Designing a minibinder for the chemotaxis response regulator CheY

The target is the two-component system chemotaxis response regulator CheY from Planctomycetota.

Target sequence: MSKPVILCIDDQREVLAALIKDLEPFAEFFDIIDAENAEDAGAVLDDMIDRGMPVALIISDHVMPGITGVALLTQIRSRGDLPHTRKLLLTGLATHEDTIRAINEAAIDQYIAKPWHADQLHETVGRLVTQYILDVYPDSYQPFLPILNQDVILDRMQHGQGPHGDR

Starting binder sequence: SRFASRAEARAWFREHQREQYDRFARAGFRRAFARERGERGFDEAEFEAAYEREFERHLDDLVELVMN

A model of the two together, with the target as the first chain:
Amino acid sequence: MSKPVILCIDDQREVLAALIKDLEPFAEFFDIIDAENAEDAGAVLDDMIDRGMPVALIISDHVMPGITGVALLTQIRSRGDLPHTRKLLLTGLATHEDTIRAINEAAIDQYIAKPWHADQLHETVGRLVTQYILDVYPDSYQPFLPILNQDVILDRMQHGQGPHGDR
Amino acid sequence: SRFASRAEARAWFREHQREQYDRFARAGFRRAFARERGERGFDEAEFEAAYEREFERHLDDLVELVMN
Repeated sequence: MSKPVILCIDDQREVLAALIKDLEPFAEFFDIIDAENAEDAGAVLDDMIDRGMPVALIISDHVMPGITGVALLTQIRSRGDLPHTRKLLLTGLATHEDTIRAINEAAIDQYIAKPWHADQLHETVGRLVTQYILDVYPDSYQPFLPILNQDVILDRMQHGQGPHGDR
Repeated sequence: SRFASRAEARAWFREHQREQYDRFARAGFRRAFARERGERGFDEAEFEAAYEREFERHLDDLVELVMN
């Protein structure tokens, strides 16, 4: 089984390096790949799909030259070829109604305010990749258990998406 | 907002987003479109119509983000 991908998108190399460092706990179970802009991200996604590599999570910065993170994540939804991929927005702007609207309209699963804390990032990414793994590998998620979020697993069992719900 | 109306914003996005959107989204949309139809296949006119509808929906999303 190919390791699912976490794609990180930010035009600032220093931010990408810090993000990848803080995602190190996931690297045993996920391939962490970066892109510096929307064009590179699109090429990476097409390449991964052509190689049959699953994409679990896309983490995008909001403020970037040419296109905002919200617009980019909306275009990812419009592609339709990544139906289970989770989407996380990193934003330096205050999270008001504009951010809530962006989540609803772009189908963004979560956001984190920059600068992030490593513990917050780990918890958020853990929840999102757990949702992905349970959606895509409902009968074969056990190899991922060391990094999966226990609260997400329990919630799925109680609300009918886990092993009990399928029976 | 930098735009005086929703129609002005939408026209601006249609003109300035078309090329980038096509490079980013078209191949992926085609893959999803084909997968949904399975072995039945599809004709190109049906694909083009669906793709254009999705682009127009994307423009509506962008207008909402900048006007509200």

Every structure and binding outcome here is a computer prediction, and none has been measured in the laboratory.

1. Problem: How do the binder changes R57→Q and L65→V alter the interaction of their parent, the starting design, with the target? Solution: The predicted interaction is diminished. In the binder's second helix, Q57 removes a positive charge near target R77 but finds no lasting partner. The shorter V65 rests on target I103, whereas leucine lies against V70 and A102. Any relief of repulsion seems insufficient, though neither change can be blamed alone. The parent stays.

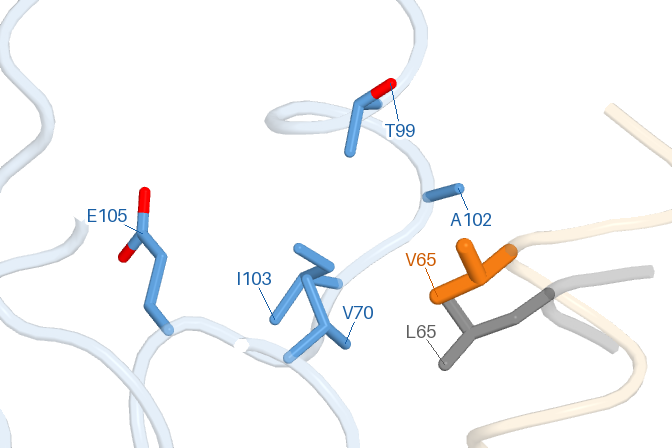
L65→V near target V70, A102 and I103, with the old side chain gray, the new one orange and target residues blue. Each close-up shows one of several predicted models, with close polar atoms joined by dashes; a bond that most other predictions lack is treated as absent in the text.

2. Problem: Is the variant with F29→D and D61→L worse at binding than the parent? Solution: Yes, it is predicted to be far worse, with no reliable placement on the target. In the parent's first helix, F29 makes a backbone-to-backbone hydrogen bond with target R79, while D61 in the second forms a salt bridge with target R77. Leucine cannot pair charges, and aspartate may unsettle the backbone at 29. Both are dropped.

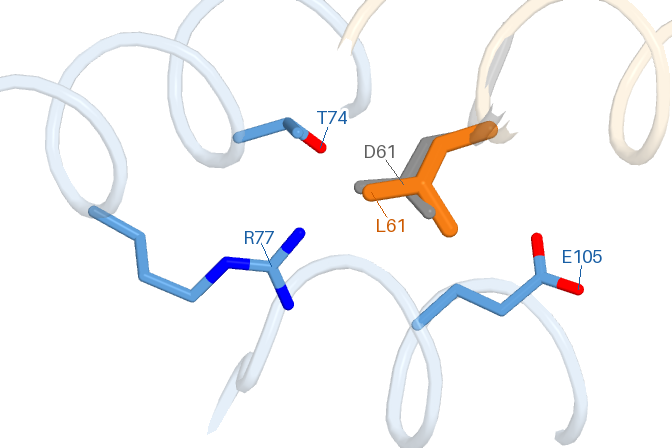
D61→L laid onto the parent's pose, with target T74, R77 and E105.

3. Problem: Would Y21→F with L65→M be a step backward for this binder? Solution: No, it is a predicted step forward. F21 sheds a hydroxyl but keeps its ring against target Q75 and S78. M65 touches target V70 without A102, and binder L62 loosens from target A71. These contacts do not explain the gain, which could come from either change. This variant becomes the parent.

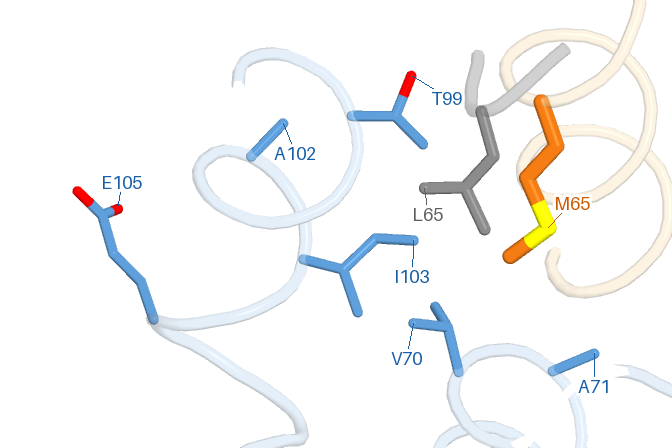
L65→M near target V70, A71, A102 and I103.

4. Problem: What does R31→N do to the interaction? Solution: It is greatly diminished in the prediction, and no dependable complex emerges. Binder R31 forms salt bridges with target D46 and D81 and leans on I49. Short, neutral asparagine cannot replace those bridges, which apparently outweigh the cost of lying near positive target R79. Arginine stays.

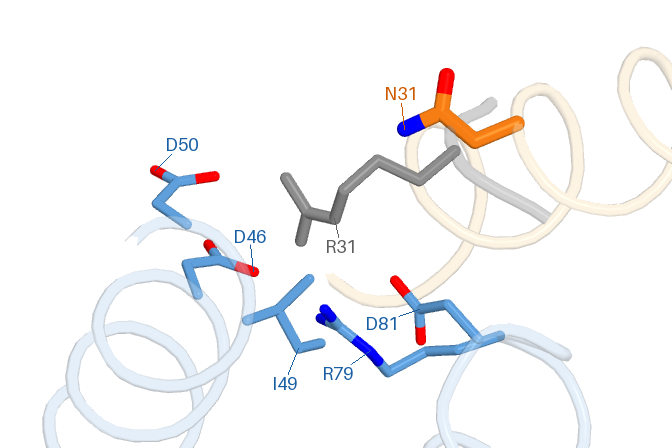
R31→N among target D46, I49, D50, R79 and D81.

5. Problem: Does the variant with A25→R, R31→K and M65→P bind less well than the parent? Solution: Yes, computed binding is far worse, and its position is uncertain. Arginine adds bulk where A25 just grazes target Q75 and R79. Lysine keeps the charge facing target D46 and D81 but has less reach, and proline may distort the helix where M65 meets target V70. Any could contribute, and none is kept.

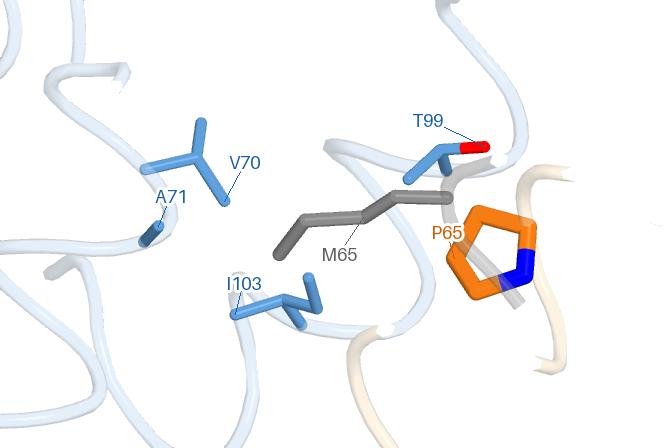
M65→P laid onto the parent's pose, with target V70, A71, T99 and I103.

6. Problem: Would F29→L with H58→Y set the binder back? Solution: Yes, predicted binding worsens sharply, leaving no trustworthy arrangement. In the parent, H58 lies against target Q75 and hydrogen-bonds to it, a fit the larger tyrosine may not reproduce. Leucine could in principle retain F29's backbone bond to target R79, but its separate effect is unknown. The parent stands.

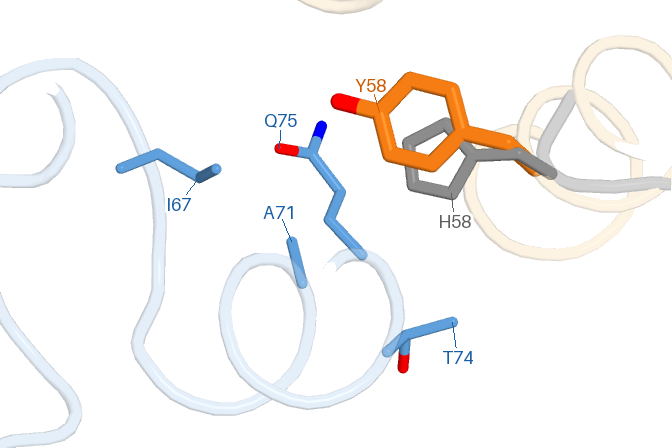
H58→Y laid onto the parent's pose, with target I67, A71, T74 and Q75.

7. Problem: How do F24→Y, G28→Y and E54→S alter the interaction? Solution: The modelled interaction is greatly diminished, with no settled binding position. Binder F24 nestles among target G42, L72, Q75, I76 and R79, G28 skims target R79 and D81, and E54 hydrogen-bonds to target S78. The tyrosines may crowd the interface, while serine may fall short of S78. All are discarded.

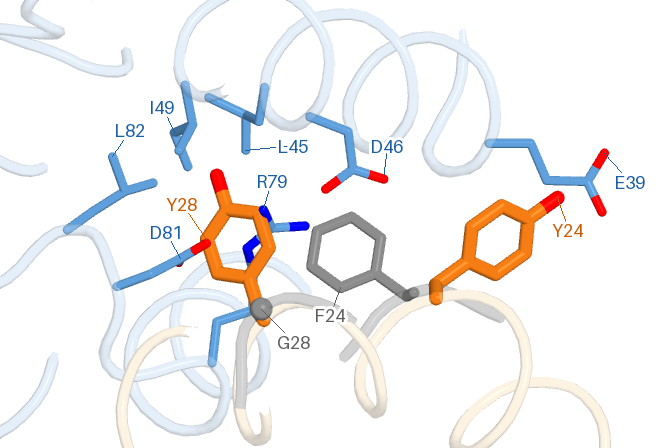
F24→Y and G28→Y laid onto the parent's pose, with target L45, D46, R79 and D81.

8. Problem: Is the variant with F21→M and E54→R a poorer binder than the parent? Solution: Yes, it is predicted to be far poorer and cannot be placed with confidence. Both original residues touch target S78. Methionine gives up the flat ring, and arginine reverses the charge of a hydrogen-bonding partner, so the pair plausibly disturbs the same patch. Neither carries forward.

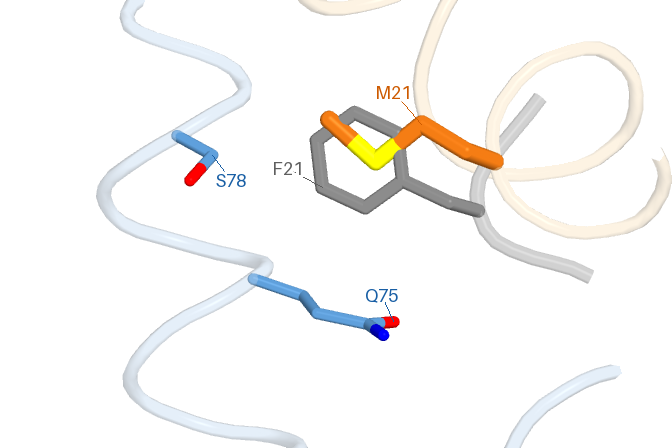
F21→M laid onto the parent's pose, with target Q75 and S78.

9. Problem: Would Q20→F with F24→L be a step backward? Solution: Yes, computed binding worsens greatly. F20 trades glutamine's hydrogen bond to target Q75 for packing against E39, G66 and I67. L24 keeps target L72, Q75 and the backbone bond to R79, and gains A41, but loses G42, I76 and the packing against R79. Binder Q17 bonds to target Q75, and binder A25 reaches target S78. This mixture offers no clear cause, and the parent stays.

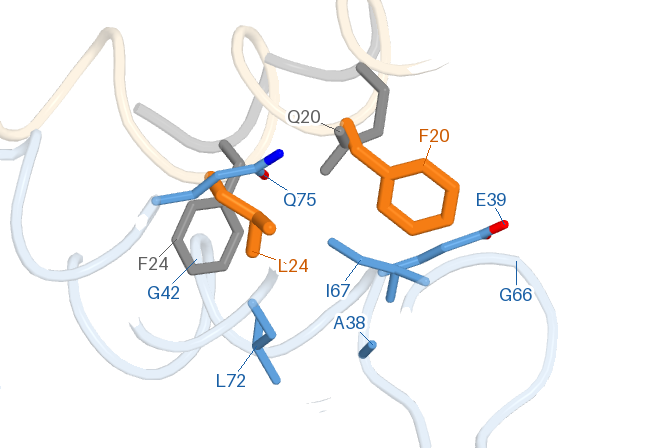
F24→L and Q20→F near target E39, G42, I67, L72 and Q75.

10. Problem: What do F21→Q, R23→V and A25→G do to the interaction? Solution: They greatly diminish it in the prediction, and no reliable complex forms. Glutamine removes the ring from target Q75 and S78. Binder R23 sits at the edge of target E39, and A25 only brushes the target, but valine and glycine are poorer helix formers and may loosen the first helix. All are set aside.

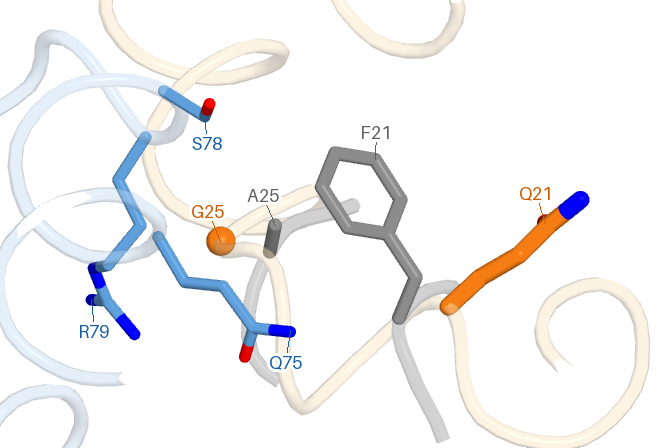
F21→Q and A25→G laid onto the parent's pose, with target Q75, S78 and R79.

11. Problem: Is the variant with Q20→F, A27→S and L62→M worse at binding than the parent? Solution: No, it is predicted to be better. F20 replaces a hydrogen bond with packing across target A38, E39, I67, L72 and Q75. S27 gains a hydrogen bond to target D46, M62 settles onto target A71, and binder F24 now reaches target L45. The credit cannot be divided, but phenylalanine at 20, also present in variant 9, is evidently acceptable in this company. This is the new parent.

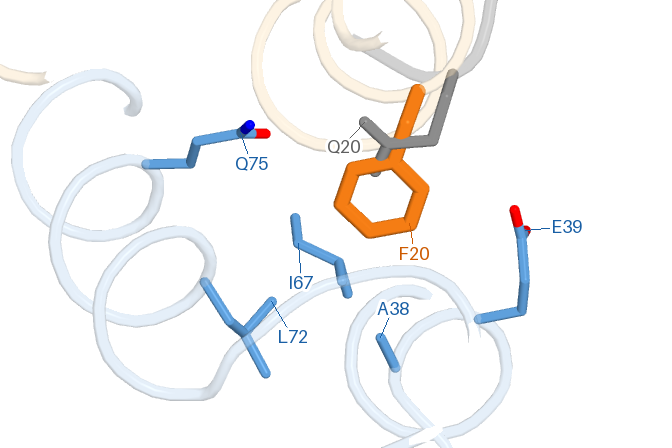
Q20→F near target A38, E39, I67, L72 and Q75.

12. Problem: Would F24→T be a step backward for this binder? Solution: No, it is a computed step forward. T24 keeps target Q75, I76 and the backbone bond to R79 while giving up G42, L45 and L72. Binder R23 moves its salt bridge from target E39 to D40 and bonds to the E39 backbone. Binder Q17 bonds to target Q75 as binder F20 withdraws from target L72 and Q75. The smaller residue may let its neighbours find better polar partners. The variant becomes the parent.

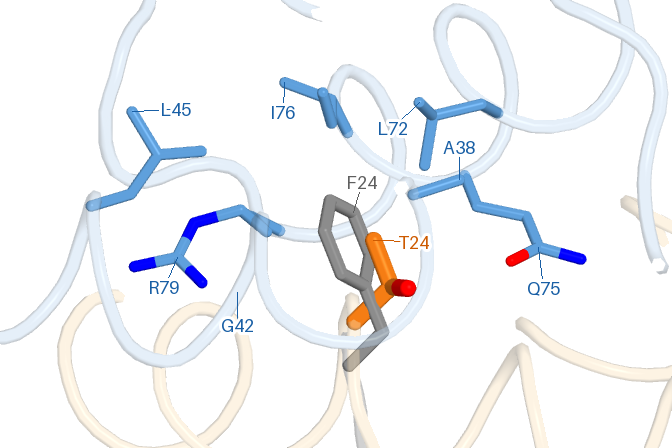
F24→T among target G42, L45, L72, Q75, I76 and R79.

13. Problem: How do F21→M and A25→L alter the interaction? Solution: The predicted interaction is greatly diminished. M21 holds target Q75 but loses S78, while L25 extends alanine's contact with target S78 to R79. Binder Q17 and H58 lose their hydrogen bonds to target Q75, the histidine turning to S78, and binder T24 leaves target I76. Disruption around Q75 is a plausible cause. The parent is retained.

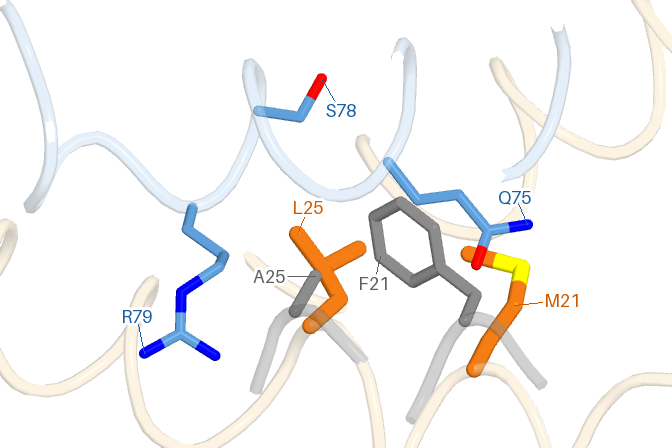
A25→L and F21→M near target Q75, S78 and R79.

14. Problem: Is R31→N, made in the present parent, worse at binding the target? Solution: Yes, it is predicted to be far worse, with no credible placement. Binder R31 here pairs with target D50 as well as D46 and D81. As in variant 4, the change stands alone, strengthening the inference that this acidic patch needs a long, positive partner. Arginine stays.

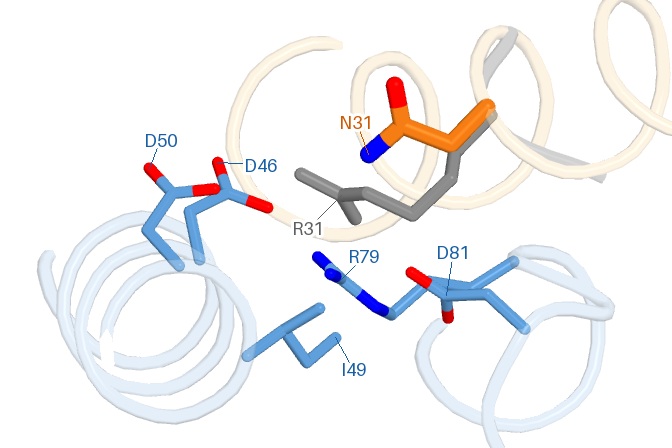
R31→N laid onto the parent's pose, with target D46, D50 and D81.

15. Problem: Would G28→T, F29→Q and D61→Q set the binder back? Solution: Yes, modelled binding worsens greatly, and the bound arrangement is unresolved. Threonine adds a branch close to target D46, R79 and D81, and with glutamine next door it may displace the backbone that bonds to R79. Neutral Q61 also cannot keep the salt bridge to target R77. None is adopted.

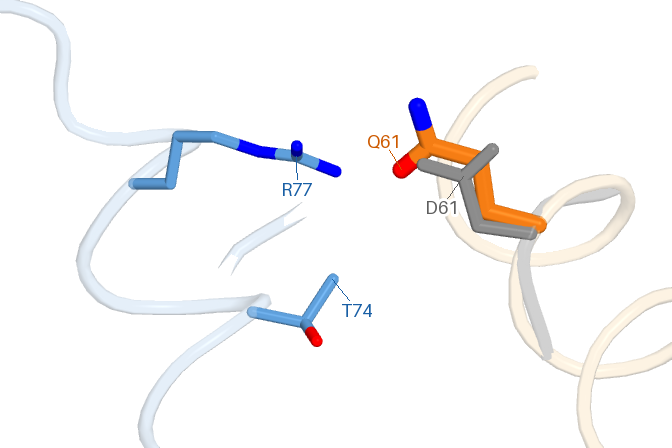
D61→Q laid onto the parent's pose, with target T74 and R77.

16. Problem: What do F21→D and R23→G do to the interaction? Solution: The computed interaction is greatly diminished, without a dependable position for the binder. Aspartate puts a small, charged group where the ring covers target Q75 and S78. Glycine removes the side chain linking to target E39 and D40. Either loss could matter, and the parent is unchanged.

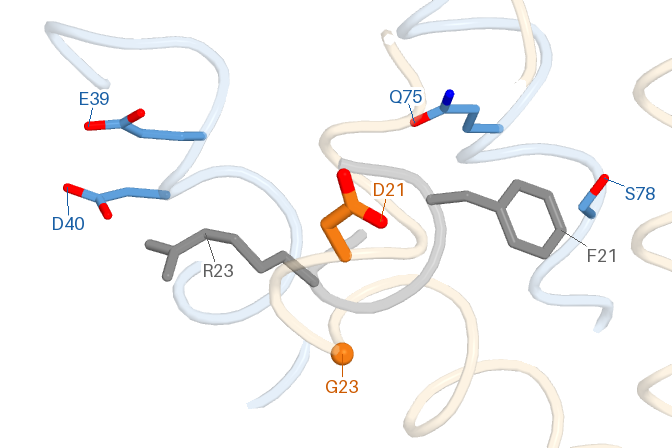
R23→G and F21→D laid onto the parent's pose, with target E39, D40, Q75 and S78.

17. Problem: Does the variant with F20→M and G28→N bind less well than the parent? Solution: Yes, it is expected to bind far less well, and its placement is uncertain. Flexible methionine may cover target A38, E39, G66 and I67 less effectively than a ring. Asparagine may also lack room beside target R79 and D81. Both are dropped.

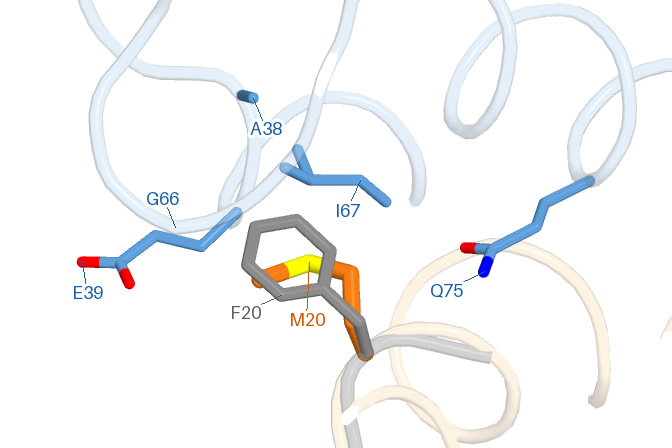
F20→M laid onto the parent's pose, with target A38, E39, G66 and I67.

18. Problem: Would G28→H with H58→T be a step backward? Solution: Yes, predicted binding worsens sharply, and no convincing complex appears. Binder H58 rests on target T74 and Q75 and hydrogen-bonds to the latter, probably beyond threonine's reach. Histidine at 28 puts a ring where glycine passes close to the target, so crowding is also possible. The parent stands.

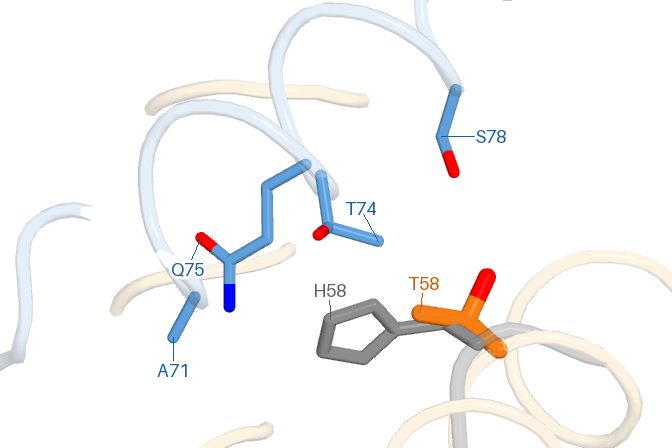
H58→T laid onto the parent's pose, with target A71, T74, Q75 and S78.

19. Problem: How do F20→A, G28→L and F29→A alter the interaction? Solution: It is greatly diminished in the prediction, with no reliable binding position. Alanine at 20 removes the ring lying on target A38, E39, G66 and I67. Adding bulk at 28 while removing it at 29 may reshape the stretch that bonds to target R79. None is kept.

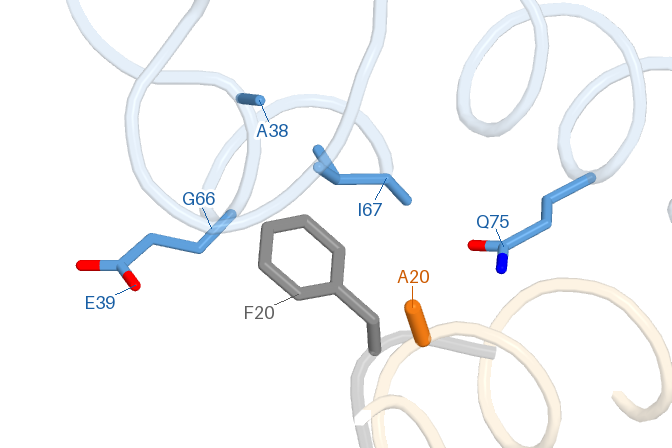
F20→A laid onto the parent's pose, with target A38, E39, G66 and I67.

The best design overall is variant 12, carrying Q20→F, Y21→F, F24→T, A27→S, L62→M and L65→M. It is predicted to bind far better than the start, and its interface is modelled with confidence.

Final binder sequence: SRFASRAEARAWFREHQREFFDRTARSGFRRAFARERGERGFDEAEFEAAYEREFERHLDDMVEMVMN

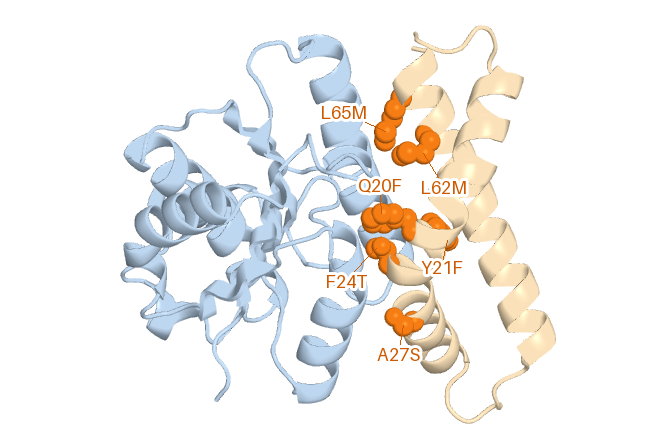
The final complex, with the target pale blue, the binder pale orange and side chains that differ from the start as orange spheres.

What does this target want from a binder? The clearest predicted preference is for arginine at binder position 31, facing target D46, D50 and D81. Threonine over phenylalanine at 24 is the other preference shown by a lone change, so broader packing is not always favored.

The remaining advice rests on combined changes and modelled contacts. Around target Q75 and S78, the predictions favor a phenylalanine ring at 21 and hydrogen-bonding side chains at Q17, E54 and H58. They also favor binder F20 against target A38, E39, G66 and I67, and methionines at 62 and 65 beside target A71 and V70. Binder R23, S27 and D61 supply complementary partners for target D40, D46 and R77, respectively.

The predictions argue against removing the ring at 21, replacing R23, R31, E54, H58 or D61, or putting proline in the second helix. They also favor leaving G28 and F29 in place, where the binder's backbone meets target R79: every variant altering either is predicted to bind far worse, although each carries other changes too.